The target is a DUF7674 family protein from Kitasatospora, or possibly one domain of it: MATPDWCRQILAISDLLSVDETLPGTLLASSLGDSFASHAHELTTLQCEQVLAVIENMLATGSEQDRAAAATGFLEALLDAWDRGFELRTVWSSFGPISRSYCLEWNEFSGIASPEWMHVKA

The starting binder is a nanobody (VHH), numbered sequentially along its chain: EVQLVESGGGLVQAGGSLRLSCAASGSTSSSLVARWYRQAPGKQRELVASISDGGDTEYVDSVKGRFTISRDNAENTLYLQMNSLKPEDTAVYYCWDLRSLNNLVPYWGQGTQVTVSS

Here is the predicted structure of the unmutated complex.
Amino acid sequence: MATPDWCRQILAISDLLSVDETLPGTLLASSLGDSFASHAHELTTLQCEQVLAVIENMLATGSEQDRAAAATGFLEALLDAWDRGFELRTVWSSFGPISRSYCLEWNEFSGIASPEWMHVKA
Amino acid sequence: EVQLVESGGGLVQAGGSLRLSCAASGSTSSSLVARWYRQAPGKQRELVASISDGGDTEYVDSVKGRFTISRDNAENTLYLQMNSLKPEDTAVYYCWDLRSLNNLVPYWGQGTQVTVSS
Repeated sequence: MATPDWCRQILAISDLLSVDETLPGTLLASSLGDSFASHAHELTTLQCEQVLAVIENMLATGSEQDRAAAATGFLEALLDAWDRGFELRTVWSSFGPISRSYCLEWNEFSGIASPEWMHVKA
Repeated sequence: EVQLVESGGGLVQAGGSLRLSCAASGSTSSSLVARWYRQAPGKQRELVASISDGGDTEYVDSVKGRFTISRDNAENTLYLQMNSLKPEDTAVYYCWDLRSLNNLVPYWGQGTQVTVSS
């Protein structure tokens, strides 16, 4: 299975980012999300904005499979990392509106009260 | 609007089995990702099993080999077969569903209680 073009766009933003190309679609996207969470503190604000803009575009205009992979793979990997100490707040301003909405719904399902900073506009 | 109703929970002795069902109504679109979650008292809700529209499955390590997620697209129903149940499997089990029609907003049910006594 070839790595999706949107994942390659993200990988091109920094050589610190990686993906497990042996995984199928959604799990591949999850590995990329894990990599972003692990390295976000080493990326510039512009690089973080570029990564999250690709995600937002996939959520908005991607195929059904790309939309699902961006949401349930990439974004959920960031939310899982947040639970383990990833400083989600530092990159939250770079999230687009569809990305933010998904994360808020995920918190509601999980029984997690969304902090005030998650309700601030993009 | 999609409505999800879980059933099949109950009280069972350790070593026993249960089969959970989750019936979806209000949509004819196929599920992109369907999942079972569980939440034990005082713990965070955790993923138990996931199945994609391509049939790929994923399980949390504690249930591998004991639980099986499956679905019947003709009946619009998601299943969790739980074998070799242990007291630590005691939780409320929730089905969770992401469909293309829902504009990537997931739906989940009210949950069904599973209690495993020693």

All structures and binding outcomes here are computed predictions, not laboratory measurements.

What happens when the starting design takes V33I+D56E+L104F? Predicted affinity decreases, and the start remains the best design so far. Originally the binder's V33 (CDR1) rests against the target's T72, its D56 (CDR2) grazes P24, and its L104 (CDR3) lies against L59 and R67. The variant cannot be placed reliably. All three side chains grow, so crowding is possible, but no single change can be blamed.

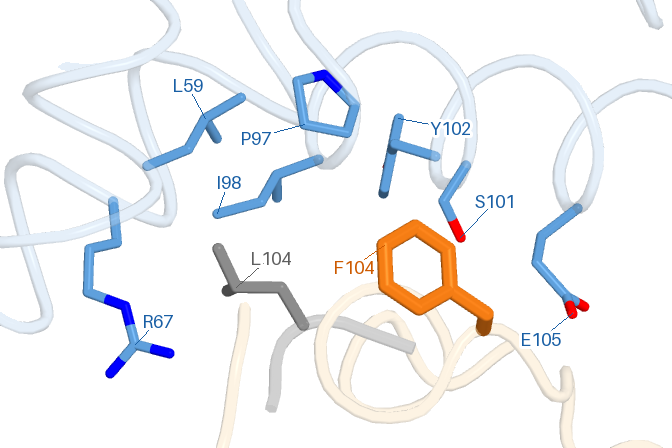
L104F, overlaid on the earlier pose, is shown with the old side chain gray, the new one orange and target residues including L59, R67 and I98 blue. Each close-up shows one of several predicted models, with close polar atoms joined by dashes; the text follows the consensus of the predictions, so the two can differ.

How does L98T do alone? It scores below the start. The binder's L98, in CDR3, only brushes the target's T72, yet with threonine the binding position becomes uncertain. That faint contact explains little; leucine's hydrophobic bulk may help support the loop.

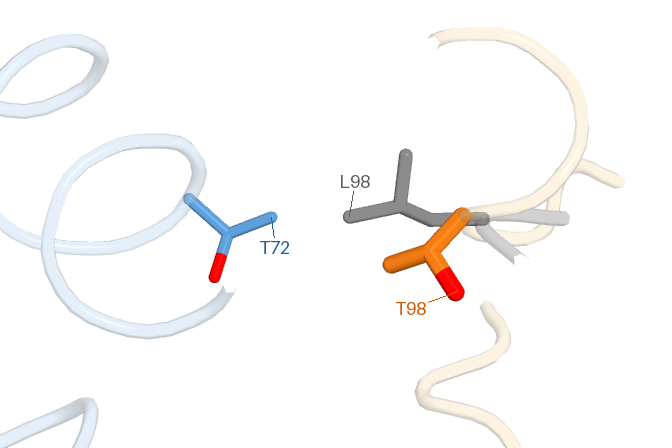
L98T is overlaid on the earlier pose beside the target's T72.

What about L32V+E58D+L98I? The combination is far inferior by the score, and its placement is unreliable. In the start, the binder's L32 (CDR1) leans on the target's E64 and A68, while E58 (CDR2) and L98 skim L27 and T72, respectively. The changes preserve chemical class but alter reach or branching, which may matter here.

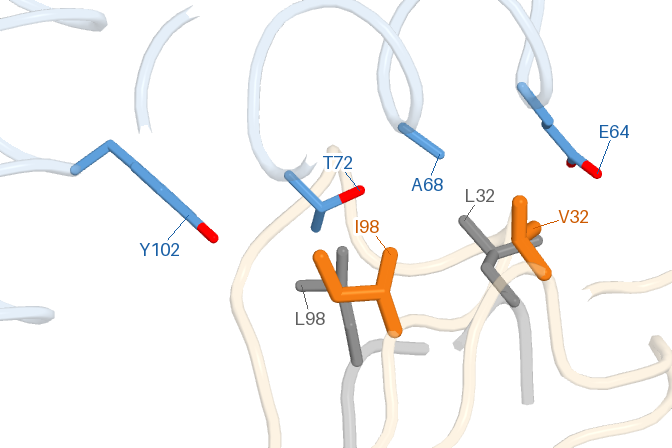
L32V and L98I appear with the target's E64, A68, T72 and Y102.

What follows from V33Q+W96T+L104Y? Predicted affinity decreases sharply, and no dependable complex emerges. The binder's W96, in CDR3, had lain against the target's F109, and threonine offers much less surface to that ring. The other changes bring polar groups to where V33 met the target's T72 and L104 met L59 and R67, so several causes are plausible.

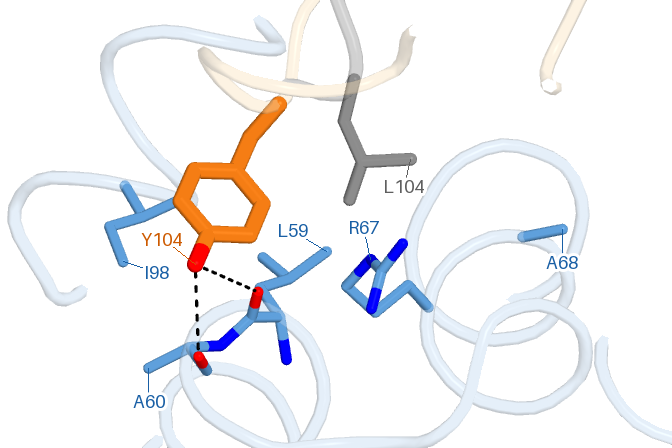
L104Y is shown with the target's L59, R67, A68 and I98.

How does V33S+S100G+N103V compare? It scores far below the start, without a trustworthy pose. Serine shrinks the binder side chain facing the target's T72. In CDR3, S100 and N103 had only fleeting contact with the target's E64 and R67, though glycine could loosen the loop.

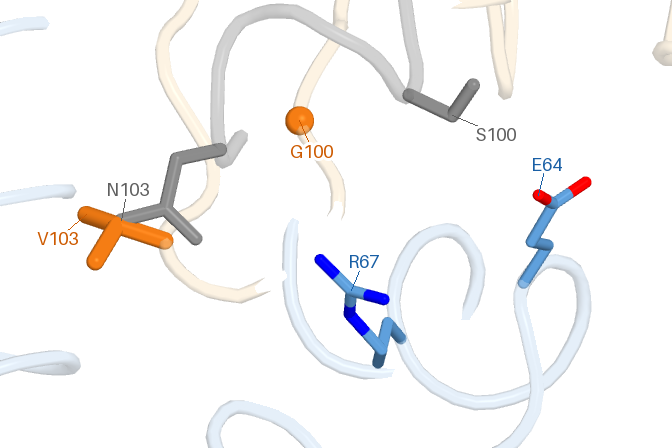
S100G and N103V appear near the target's E64 and R67.

What does N103T do by itself? Predicted affinity increases, making this the best design so far. The binder's asparagine grazed the target's R67, and threonine makes no lasting contact. Elsewhere, however, the binder's W96 now meets the target's W106, and its S100 hydrogen-bonds to R67. The benefit seems indirect, perhaps through a shift in how CDR3 sits.

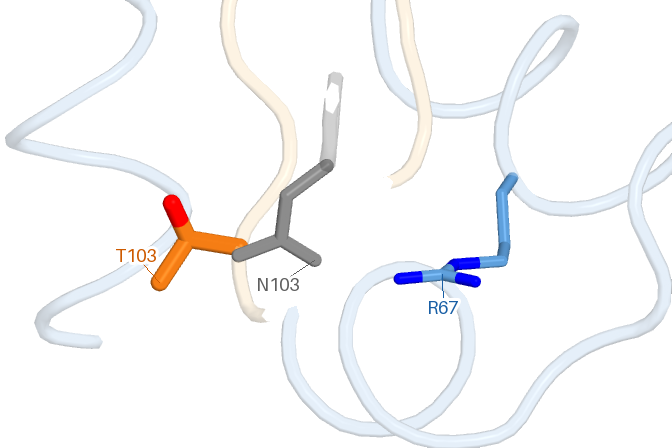
N103T is shown beside the target's R67.

With T103 in place, how does L32Y+D53N+L104N fare? It underperforms badly in silico and cannot be positioned with confidence. Before the changes, the binder's L32 touches the target's E64, its D53 (CDR2) sits near that same negative charge, and its L104 loosely borders L59, R67, A71, I98 and Y102. Removing the charge clash should help, but a bulky tyrosine or a polar asparagine in mostly hydrophobic surroundings could outweigh that.

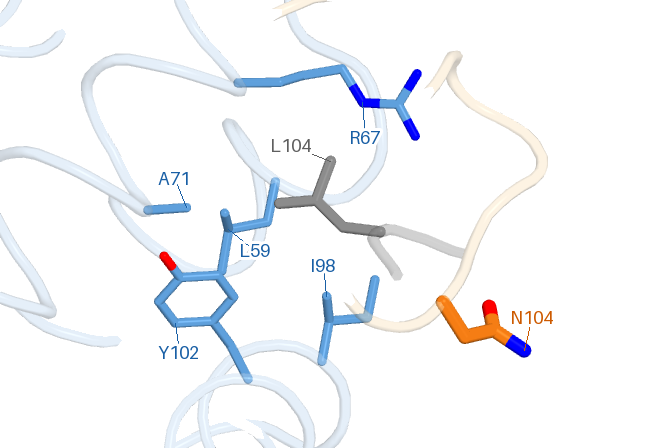
L104N is overlaid on the earlier pose among the target's L59, R67, A71, I98 and Y102.

What is the effect of P106I? It scores far above the best design so far and takes its place. Proline at this CDR3 position touched only the target's E105. Isoleucine nestles against Y102, E105 and W106 and forms a backbone hydrogen bond to E105, while the binder's L104 settles against the target's L59 and I98. The gain probably reflects both a hydrophobic side chain reaching the aromatic rings and a backbone NH, which proline lacks.

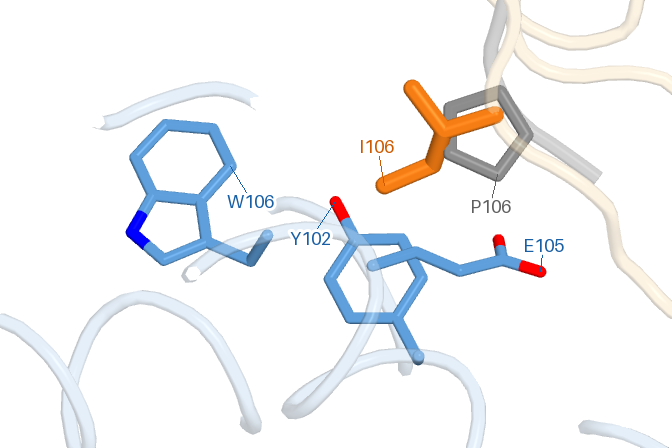
P106I is shown with the target's Y102, E105 and W106.

What does V33M do to this design? Predicted affinity is essentially unchanged, and valine stays. The binder's V33 touches the target's A68 and T72, whereas methionine keeps only T72, and the binder's L104 loses the target's I98. A longer, flexible side chain seems tolerated without adding anything.

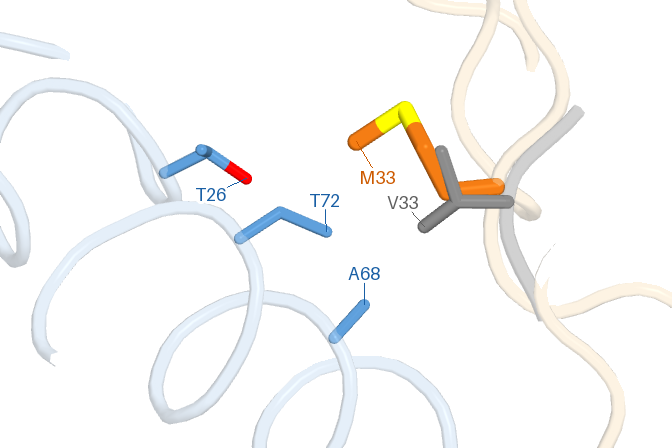
V33M appears with the target's T26, A68 and T72.

How does S30T+D53S+L104I turn out? It outperforms the best design so far in silico, and all three changes are kept. In CDR1, T30 rests against the target's E64, which serine only brushed. D53S removes a negative charge near that glutamate, and I104 keeps leucine's contacts with the target's L59 and I98. Closer packing and less repulsion are both plausible, but their contributions cannot be separated.

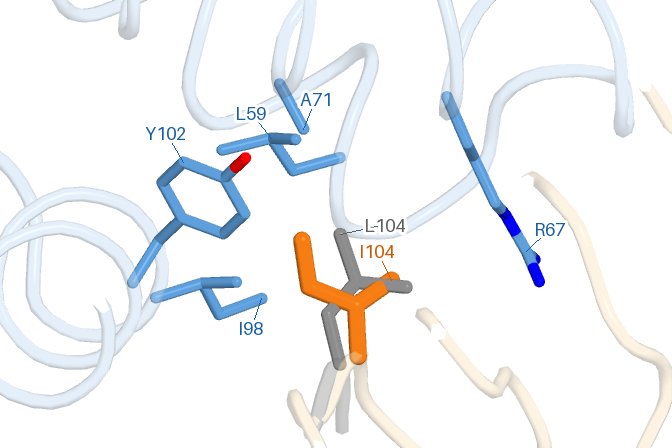
L104I is shown among the target's L59, R67, A71, I98 and Y102.

What comes of R35S+T103D+I104F? Predicted affinity decreases steeply, leaving no reliable pose. The binder's R35, in CDR1, had touched the target's T72 and formed a salt bridge with E76, which serine cannot do. The other changes put a charge where T103 skimmed the target's I98 and a large ring where I104 met L59 and I98. Any of these could be costly.

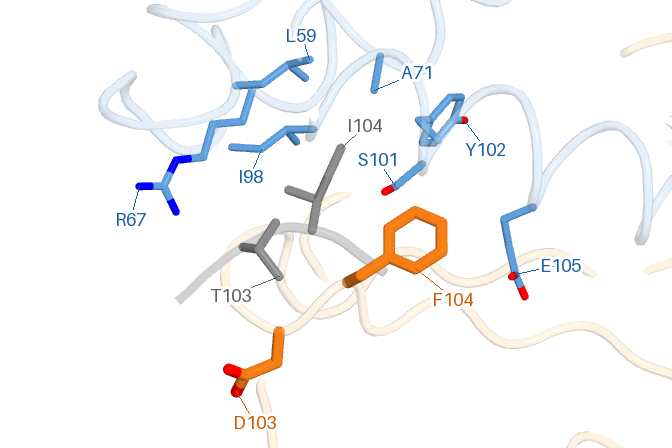
I104F and T103D appear with target residues including L59, R67, I98 and Y102.

And V33N+I104R+I106E? This variant is far inferior by the score and adopts a different pose. The binder's residue 33 moves from the target's T72 to A68. R104 gives up L59 and I98 and merely grazes E105, while E106 retains none of isoleucine's contacts with Y102, E105 and W106. Charged side chains probably suit this largely hydrophobic surface poorly, though the changes are not tested separately.

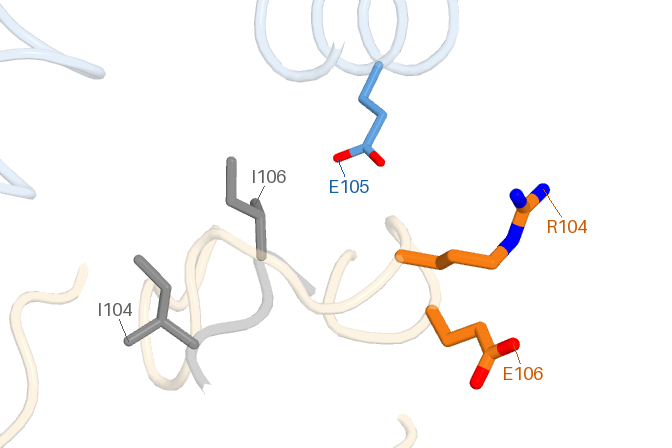
I104R and I106E are shown near the target's E105, with the old binder overlaid on the new pose.

Where does L32R+S53G+I104L land? It scores far below the best design so far, and its position is unresolved. The binder's L32 had lain against the target's E64 and R67, so arginine there might attract one but repel the other. Glycine replaces a serine that brushed E64. Leucine at 104 reached the target's L59 and I98 in earlier designs, making it a less obvious suspect.

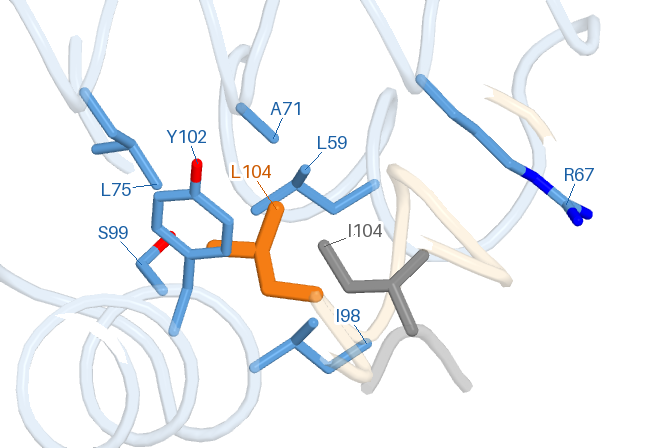
I104L is overlaid on the earlier pose among target residues including L59, R67, A71 and I98.

What difference does I106V make? Predicted affinity decreases. Valine keeps the backbone hydrogen bond to the target's E105 and the contacts with Y102 and E105, but both it and the binder's W96 lose the target's W106. New contacts from the binder's Y94, T103 and I104, to F109, I98 and R67 respectively, do not compensate. This suggests that isoleucine's extra carbon matters in addition to its backbone NH.

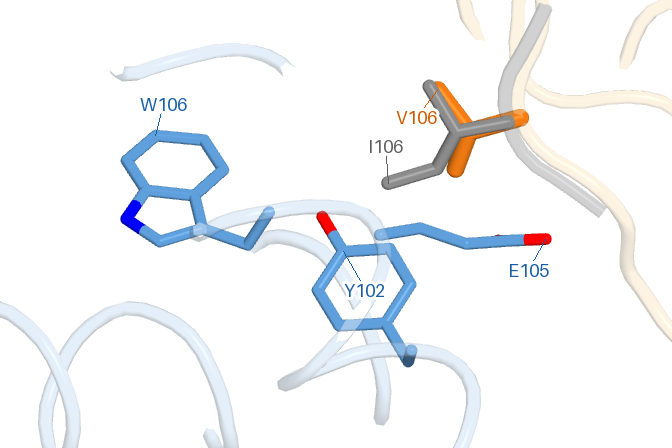
I106V is shown with the target's Y102, E105 and W106.

How does L32F+S53L+V105D perform? It underperforms heavily in silico, with no credible placement. The binder's L32 and S53, both beside the target's E64, become bulkier. In CDR3, V105 had lightly touched the target's E105, so aspartate may bring like charges together. Crowding and repulsion are both candidates.

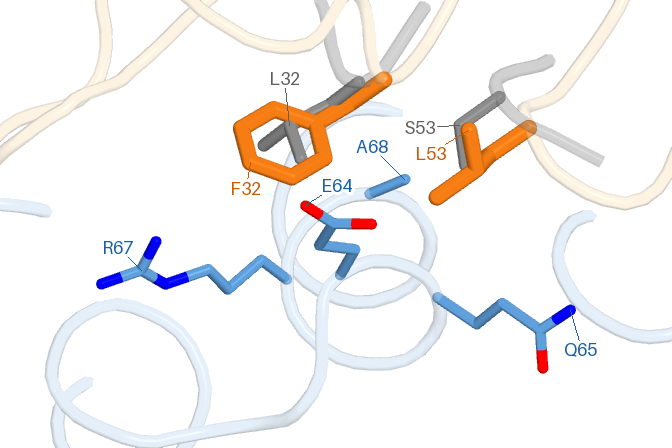
L32F and S53L appear with the target's E64, Q65, R67 and A68.

What does L32P do on its own? Predicted affinity decreases greatly. Proline keeps the target's E64 but trades R67 for A68. The binder's L98 shifts from the target's Y102 to A68, and the S100 hydrogen bond to R67 gives way to backbone bonds from S100 and L101. These exchanges do not obviously explain so large a drop; proline may constrain CDR1 and disturb neighboring CDR3.

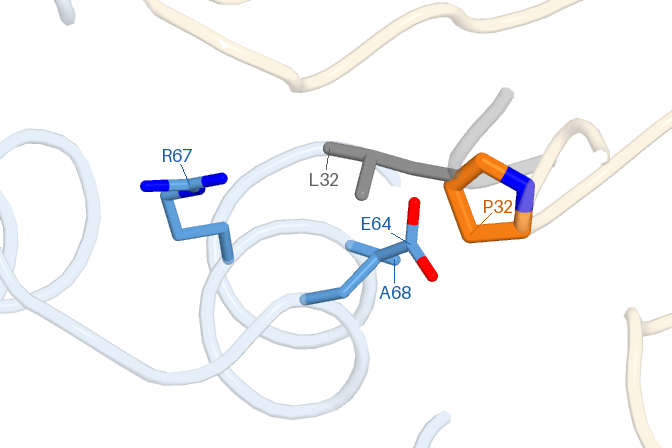
L32P is shown with the target's E64, R67 and A68.

What is the result of V33L? It is inferior by the score. Leucine touches the target's T72 as valine does, but the binder's I104 exchanges the target's I98 for R67. Methionine at 33 also cost the I98 contact without a penalty, so that loss is an incomplete explanation. Leucine's branched end may simply be harder to accommodate.

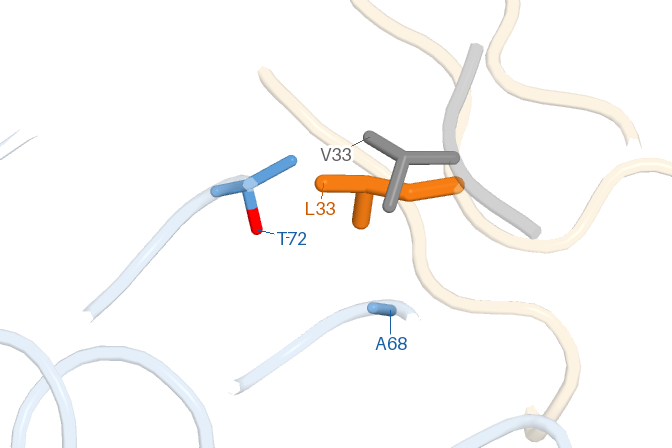
V33L appears with the target's A68 and T72.

How does R35W+T103I+I104V measure up? It scores far below the best design so far and yields no convincing pose. Tryptophan cannot reproduce the salt bridge from the binder's R35 to the target's E76. Residue 103, which grazed the target's I98, grows, while valine shortens residue 104's reach toward L59 and I98. Both variants lacking R35 fare badly, but both also alter 103 and 104.

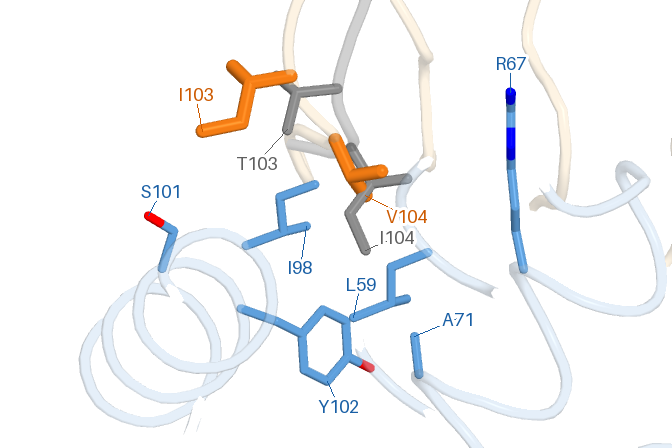
I104V and T103I are shown with target residues including L59, R67, I98 and Y102.

What happens with T28I+L101S+V105K? Predicted affinity increases, and the changes are carried forward. Residue 28, in CDR1, has no lasting target contact before or after. In CDR3, S101 forms a backbone hydrogen bond to the target's R67, where leucine made no stable contact, and K105 forms a salt bridge with E105, which valine only brushed. Either interaction could contribute, but neither is isolated.

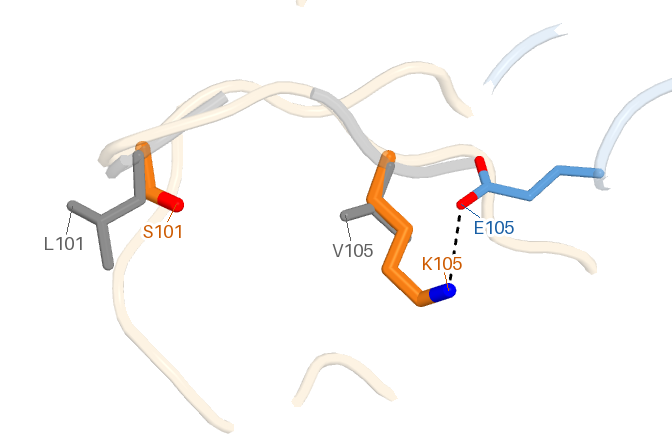
V105K and L101S are shown, along with the target's E105.

This last design is the best overall. It carries T28I+S30T+D53S+L101S+N103T+L104I+V105K+P106I, scores far above the start and has a confidently predicted interface: EVQLVESGGGLVQAGGSLRLSCAASGSISTSLVARWYRQAPGKQRELVASISSGGDTEYVDSVKGRFTISRDNAENTLYLQMNSLKPEDTAVYYCWDLRSSNTIKIYWGQGTQVTVSS

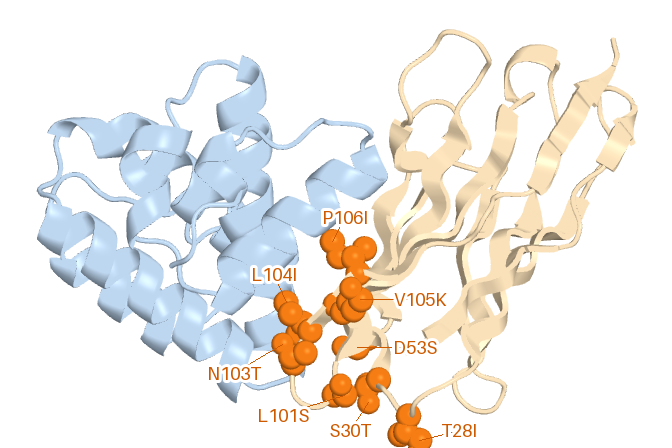
The final complex is shown with the target pale blue, the binder pale orange and the side chains that differ from the start as orange spheres.

Against this helical surface, the predictions favor hydrophobic packing supported by complementary charges. The clearest preference is isoleucine at binder position 106, which reaches the target's Y102 and W106 and donates a backbone hydrogen bond to E105. An aliphatic residue suits 104, near the target's I98 and R67, as does leucine at 98, against Y102. The binder's W96 and framework residues Y37, R45 and W108 surround the target's F109. In CDR1, leucine at 32 lies against E64 and R67, and valine at 33 suffices for T72.

Among polar contacts, the favored design pairs the binder's R35 and K105 with the target's E76 and E105, holds R67 through S100 and the backbone of S101, and has a neutral residue at 53, near E64. Threonine at 103 appears to help indirectly.

The predictions disfavor proline at 32 or 106, leucine at 33, threonine at 98 and shortening 106 to valine. They also argue against aromatic or polar residues at 104, negative charge at 105 or 106 and loss of R35, although that evidence comes only from combined changes.